Researcher: The target is a SpoVG family protein from the Microgenomates group: MEMRDVKIKVFIKDKGNLIANANVSINTVLFSFVTIKGFQIWKSDRFNERLQEQVNITPPTKQTYGRYTPQVFFEDKNKWFELEQMVYDAFNTERQKGNSKPATEEVNIDDIPDNL

The starting binder is a nanobody, numbered sequentially along its chain: QVQLQESGGGLVQAGGSLRLSCAASGNLSSALFRGWYRQAPGKERELVAGIYRDDNIEYADSVKGRFTISRDNAKNTVYLQMNSLKPEDTAVYYCAVNILLGLDPGDQEMYWGQGTQVTVSS

Where does it sit?

Modeller: Its three CDR loops and some framework meet the target's Q63 to Y68 stretch, a loop carrying D45 and R46, and strand residues W42 and T58. All structures and binding effects here are computed from models, not measured. Each mutant is compared with the baseline, the best design so far.

Researcher: What about F33V with D54E? F33 in CDR1 rests on target G66, and D54 in CDR2 hydrogen-bonds to target Q63.

Modeller: The pair is predicted to weaken binding. Both new side chains keep those partners and reach target Y68, but binder S29, L103 and P105 lose contacts. Those losses may outweigh the local gains.

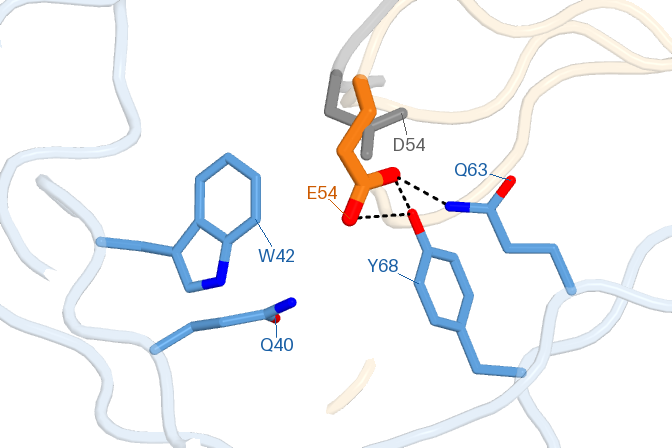
D54E beside target Q40, W42, Q63 and Y68, with the old side chain gray, the new one orange and the target blue. Here and below, any dashes link polar atoms that lie close in one sampled model; the text follows the consensus of the predictions, so the two can differ.

Researcher: And L100R with P105Y, in CDR3? L100 grazes target R46 and N56, while P105 lies against target T58.

Modeller: Predicted binding is about the same, so neither is kept. R100 stays peripheral, and Y105 spreads onto target P59 and P70. The swaps could be individually neutral or could offset each other.

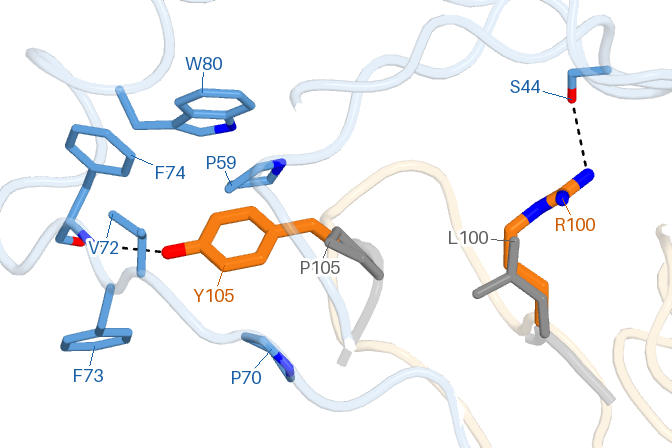
P105Y and L100R with target S44, P59, P70 and W80.

Researcher: Take Y52R, R53K and G102L. In CDR2, Y52 contacts target Q63, Y68 and the T64 to G66 backbone, and R53 touches target W42 and Y68. G102 in CDR3 skims target R46 and N56.

Modeller: This mutant is expected to be a far weaker binder. No reliable placement emerges, so the damage cannot be traced to one swap.

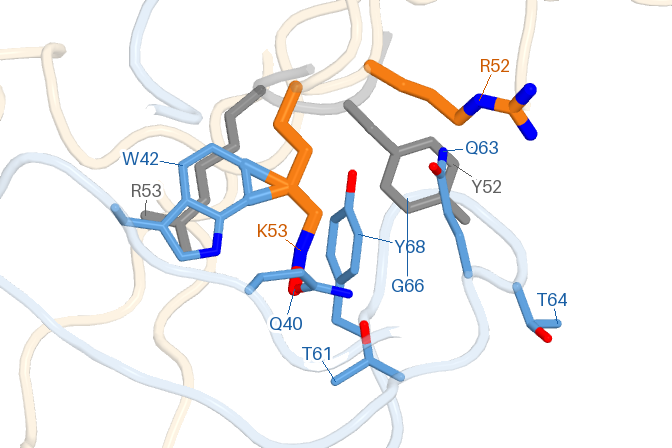
Y52R and R53K near target W42, Q63, G66 and Y68.

Researcher: What does P105L do alone? The proline touches target T58.

Modeller: It is predicted to strengthen binding and becomes the baseline. Leucine keeps T58 and adds target Y68 and P70, while binder D54 picks up target W42. A longer nonpolar side chain probably covers those ring surfaces better.

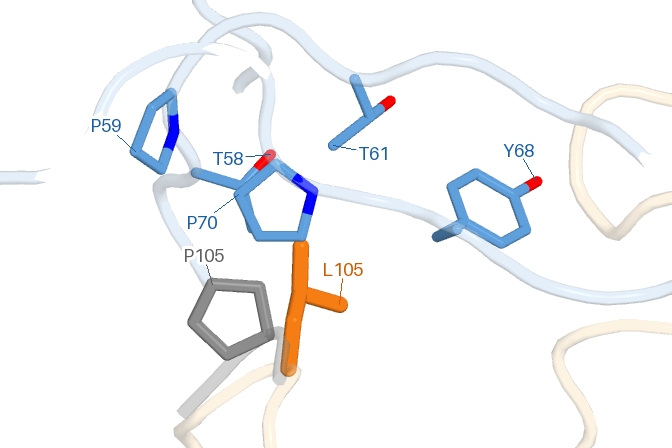
P105L among target T58, P59, T61, Y68 and P70.

Researcher: How about S30H in CDR1 and N56I in CDR2? The old residues hydrogen-bond to target D45 and Q63, respectively.

Modeller: The mutant performs about equally in silico, and the baseline stays. H30 leans on target D45 and R46, while I56 hardly reaches Q63. New hydrogen bonds from binder E58 and G102 may compensate for the two lost.

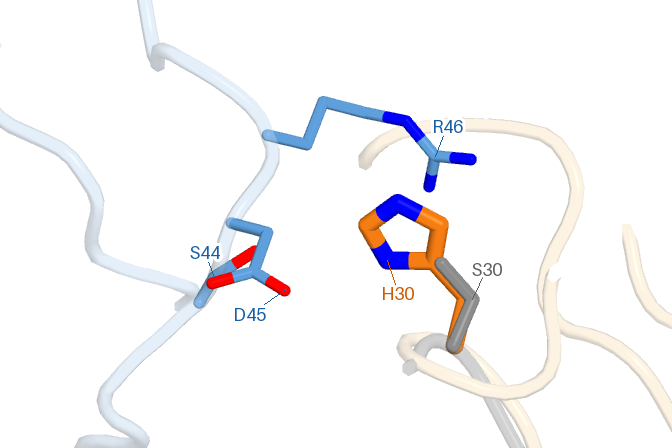
S30H beside target S44, D45 and R46.

Researcher: M110 in CDR3 only brushes target Y65, G66 and R67. What happens with M110F?

Modeller: Predicted binding hardly changes, and methionine stays. The ring settles against G66 and R67, but binder S29, D54 and L100 each lose a contact, which may cancel the gain.

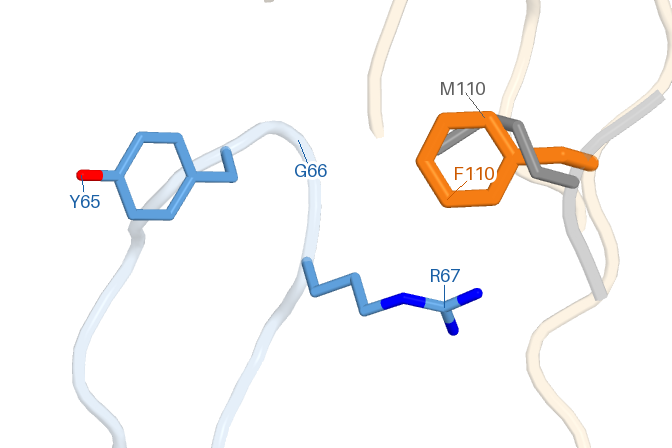
M110F near target Y65, G66 and R67.

Researcher: And L32T in CDR1, where leucine sits against target Y68?

Modeller: The modelled interface deteriorates. Threonine still touches Y68, but a shorter, more polar side chain probably covers the ring less well. Binder E58 also comes away from target T64.

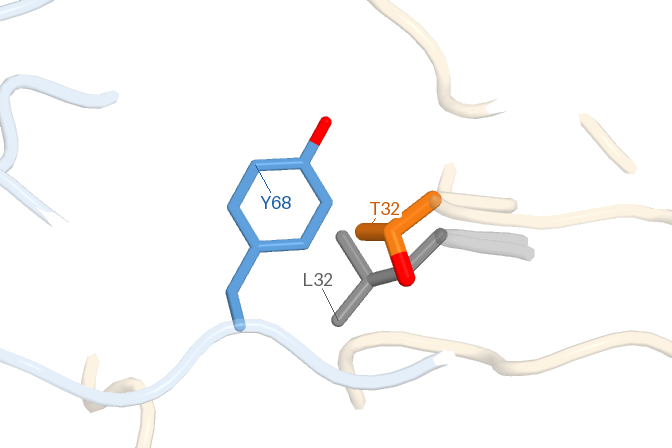
L32T beside target Y68.

Researcher: Consider Y52P with L101K. Y52 has its network along target Q63 to Y68, and L101 in CDR3 bonds to target R46 through its backbone.

Modeller: Together they are predicted to stabilize the complex, and both carry forward. K101 keeps the backbone bond, while P52 makes little contact. Binder L32 gains a backbone bond to target Y68, R53 presses on that ring, and F33 reaches target Q63. Removing the tyrosine may let these neighbours settle closer, though neither swap is isolated.

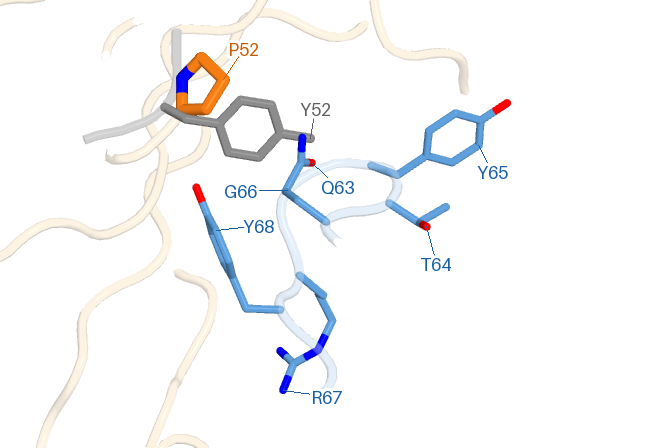
Y52P along target Q63 to Y68.

Researcher: What of F33K, N98G and L103F? F33 covers target Q63 and G66. In CDR3, N98 hydrogen-bonds to that glycine's backbone, and L103 touches target R46 and N48.

Modeller: The mutant underperforms badly in silico, with no dependable pose. Changing both residues that hold G66 could be responsible, but that is conjecture.

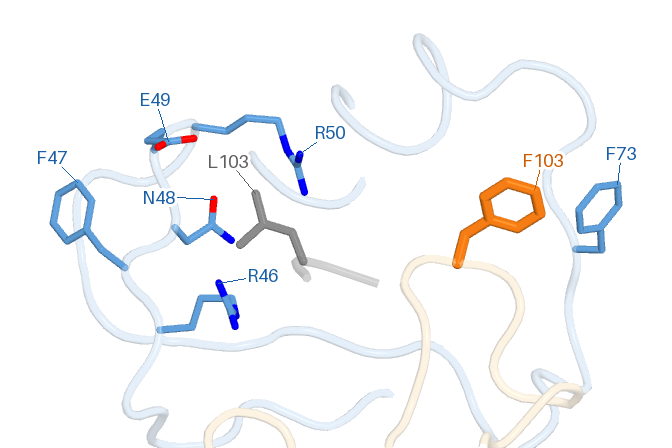
L103F laid onto the earlier design's pose, near target R46, F47, N48 and R50.

Researcher: And L103N alone, replacing that leucine against target R46 and N48?

Modeller: Predicted binding is essentially level, so leucine remains. Asparagine keeps N48 and makes a backbone bond to target N56. The leucine's nonpolar contact seems to contribute little that cannot be replaced.

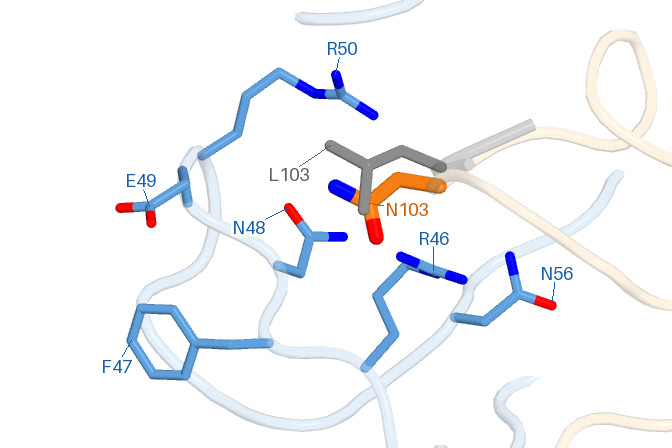
L103N near target R46, N48 and N56.

Researcher: Binder L105 now lies on target T58, T61, Y68 and P70. What about L105R?

Modeller: It is predicted to weaken binding sharply. Arginine finds no lasting contact, and binder R53 loses its packing on Y68. This uncharged patch probably cannot repay the cost of burying a charge.

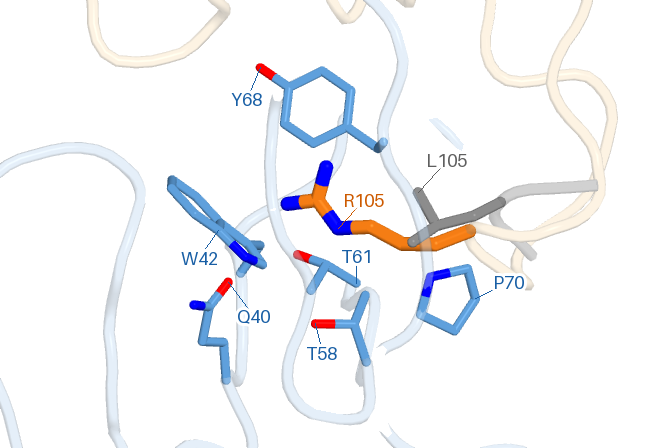
L105R with target T58, T61, Y68 and P70.

Researcher: Suppose L100M, L103Y and L105Y come together. L100 grazes target R46 and N56, L103 meets target R46 and N48, and L105 covers the patch around target P70.

Modeller: The modelled interface improves, making this the baseline. Y103 reaches a target helix at K77, W80 and F81, with a backbone bond to target N56. Y105 keeps the leucine's partners, and M100's backbone bonds to R46, as do binder S29 and S30. The new aromatic packing is a plausible cause, but the credit is shared.

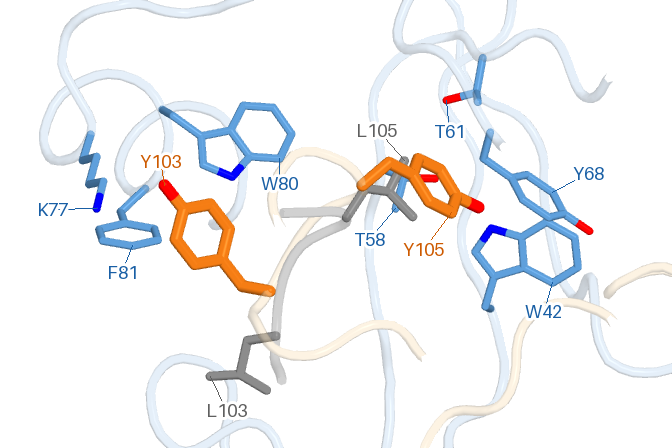
L105Y and L103Y with target T58, Y68, K77, W80 and F81.

Researcher: What does Y103R do, given the tyrosine's contacts with target N56, K77, W80 and F81?

Modeller: A weaker binder is expected. The backbone bond to N56 survives, but the helix packing disappears, as do several CDR1 hydrogen bonds. This suggests the ring matters, and a positive charge may sit poorly near K77.

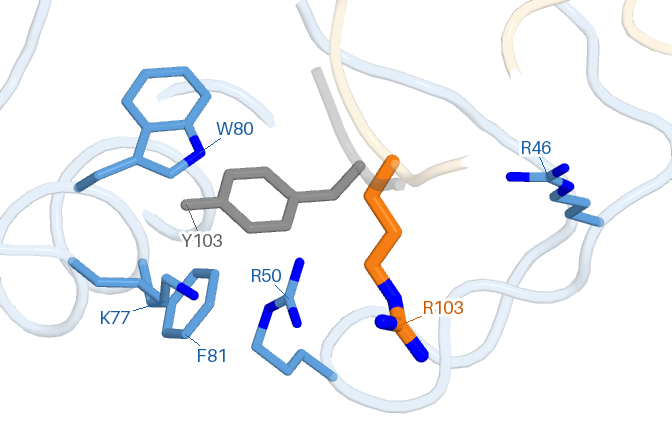
Y103R near target R46, K77, W80 and F81.

Researcher: And P52Y, Y103L and G106S? P52 brushes target Q63 and Y68, Y103 holds the target helix, and G106 in CDR3 has no consistent partner.

Modeller: These are predicted to destabilize the complex greatly. Y52 recovers its old network, but L103 leaves the helix, S106 finds no partner, and binder S29, S30 and L32 lose hydrogen bonds. Those losses seem to outweigh the restored network, though the serine could also be disturbing its loop.

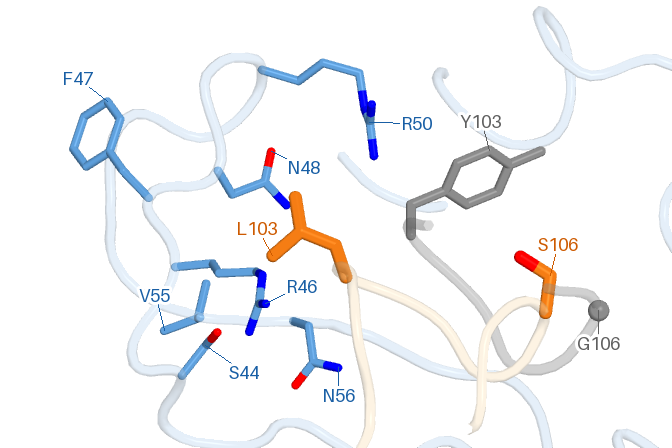
Y103L and G106S near target R46, N48 and N56.

Researcher: Take S29F, S30N and F33Y in CDR1. Both serines hydrogen-bond to target D45 and R46, and F33 rests on target Q63 and G66.

Modeller: The mutant underperforms in silico. F29 lies along target K43 to D45, N30 bonds to target S44 and D45, and Y33 adds target Y68. Neither 29 nor 30 still holds R46, and binder Y103 slips off target F81, which may explain the decline.

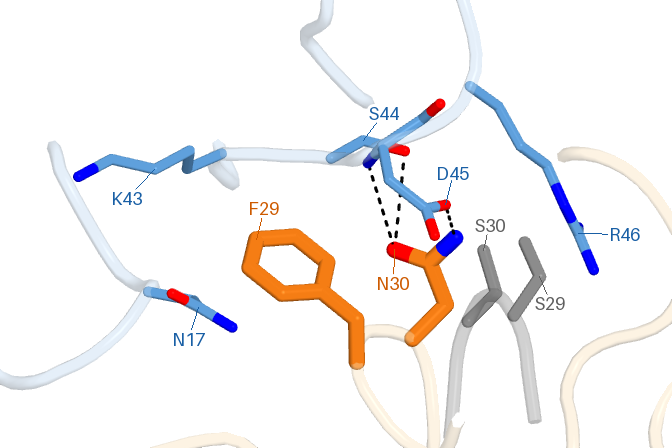
S29F and S30N near target K43 to R46, with the old binder laid onto the new pose.

Researcher: What about L32M with F33L? L32 meets target Y68 through backbone and side chain, and F33 covers target Q63 and G66.

Modeller: Predicted binding falls steeply, and no trustworthy pose is found. Both replacements are hydrophobic, so shape may matter here beyond simple greasiness.

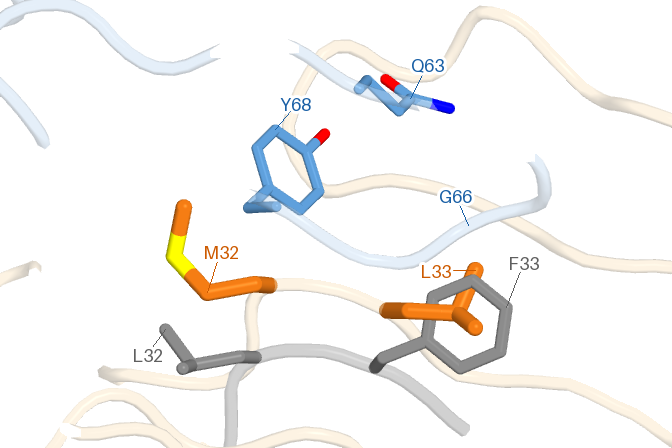
F33L and L32M with target Q63, G66 and Y68.

Researcher: And Y105T, where the tyrosine spans target T58, T61, Y68 and P70?

Modeller: The modelled interface deteriorates severely. Threonine keeps no stable contact, probably being too short and polar for this patch. A new salt bridge from binder D104 to target K77 does not make up for it.

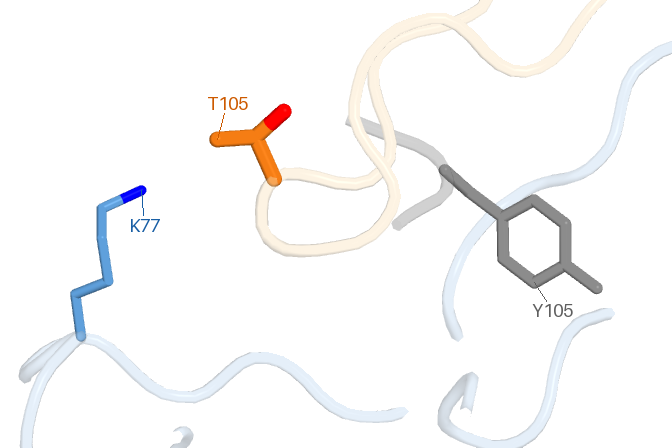
Y105T with target K77, the old binder laid onto the new pose.

Researcher: S30 hydrogen-bonds to target D45 and R46. What happens with S30G?

Modeller: The prediction barely moves, and serine stays. Glycine retains the backbone bond to D45, and binder R53 gains one to target N17. The serine's hydroxyl appears dispensable.

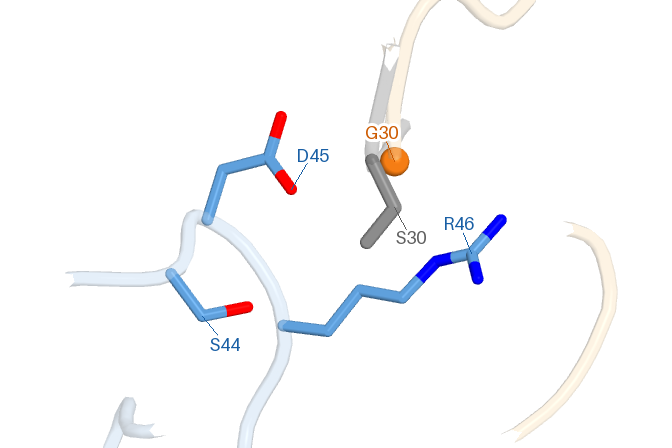
S30G beside target S44, D45 and R46.

Researcher: How about R53W, D54Y and Y103E? R53 contacts target W42, N56 and Y68, D54 touches target W42, and Y103 sits on the target helix.

Modeller: Expect a much weaker binder, for which no convincing pose emerges. Two large rings might crowd W42, and glutamate gives up the aromatic ring at 103, but their effects cannot be separated.

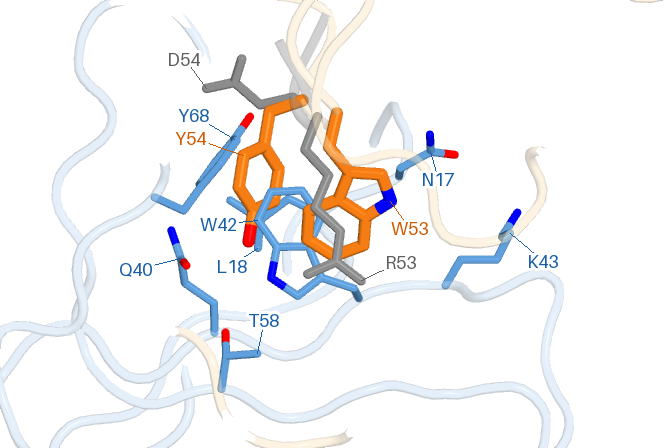
R53W and D54Y laid onto the earlier design's pose, near target Q40, W42 and Y68.

Researcher: Which design is best overall?

Modeller: The one carrying Y52P, L100M, L101K, L103Y and P105Y. It far outperforms the start in silico, with a confidently modelled interface: QVQLQESGGGLVQAGGSLRLSCAASGNLSSALFRGWYRQAPGKERELVAGIPRDDNIEYADSVKGRFTISRDNAKNTVYLQMNSLKPEDTAVYYCAVNIMKGYDYGDQEMYWGQGTQVTVSS

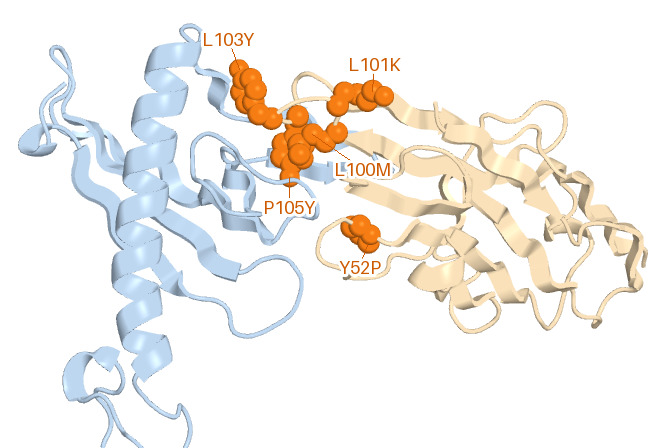
The final complex, with the target pale blue, the binder pale orange and side chains that differ from the start as orange spheres.

Researcher: So what does this target want from a binder?

Modeller: The predictions favor two substantial, uncharged side chains in CDR3: leucine or tyrosine at 105, over target T58, T61, Y68 and P70, and tyrosine at 103, against target K77, W80 and F81. They also favor keeping binder L32, F33 and R53 around target Q63, G66, Y68 and W42, with proline at 52 in the best design.

Hydrogen bonds complete the modelled interface, from binder S29 and S30 to target D45 and R46, and from binder Y37, N98 and Q108 to the backbone of target Y65, G66 and Y68. Positions 30 and 110 tolerate some change. The models argue against arginine at 103 or 105, threonine at 32 or 105, and replacing F33, although that residue only ever changes alongside others.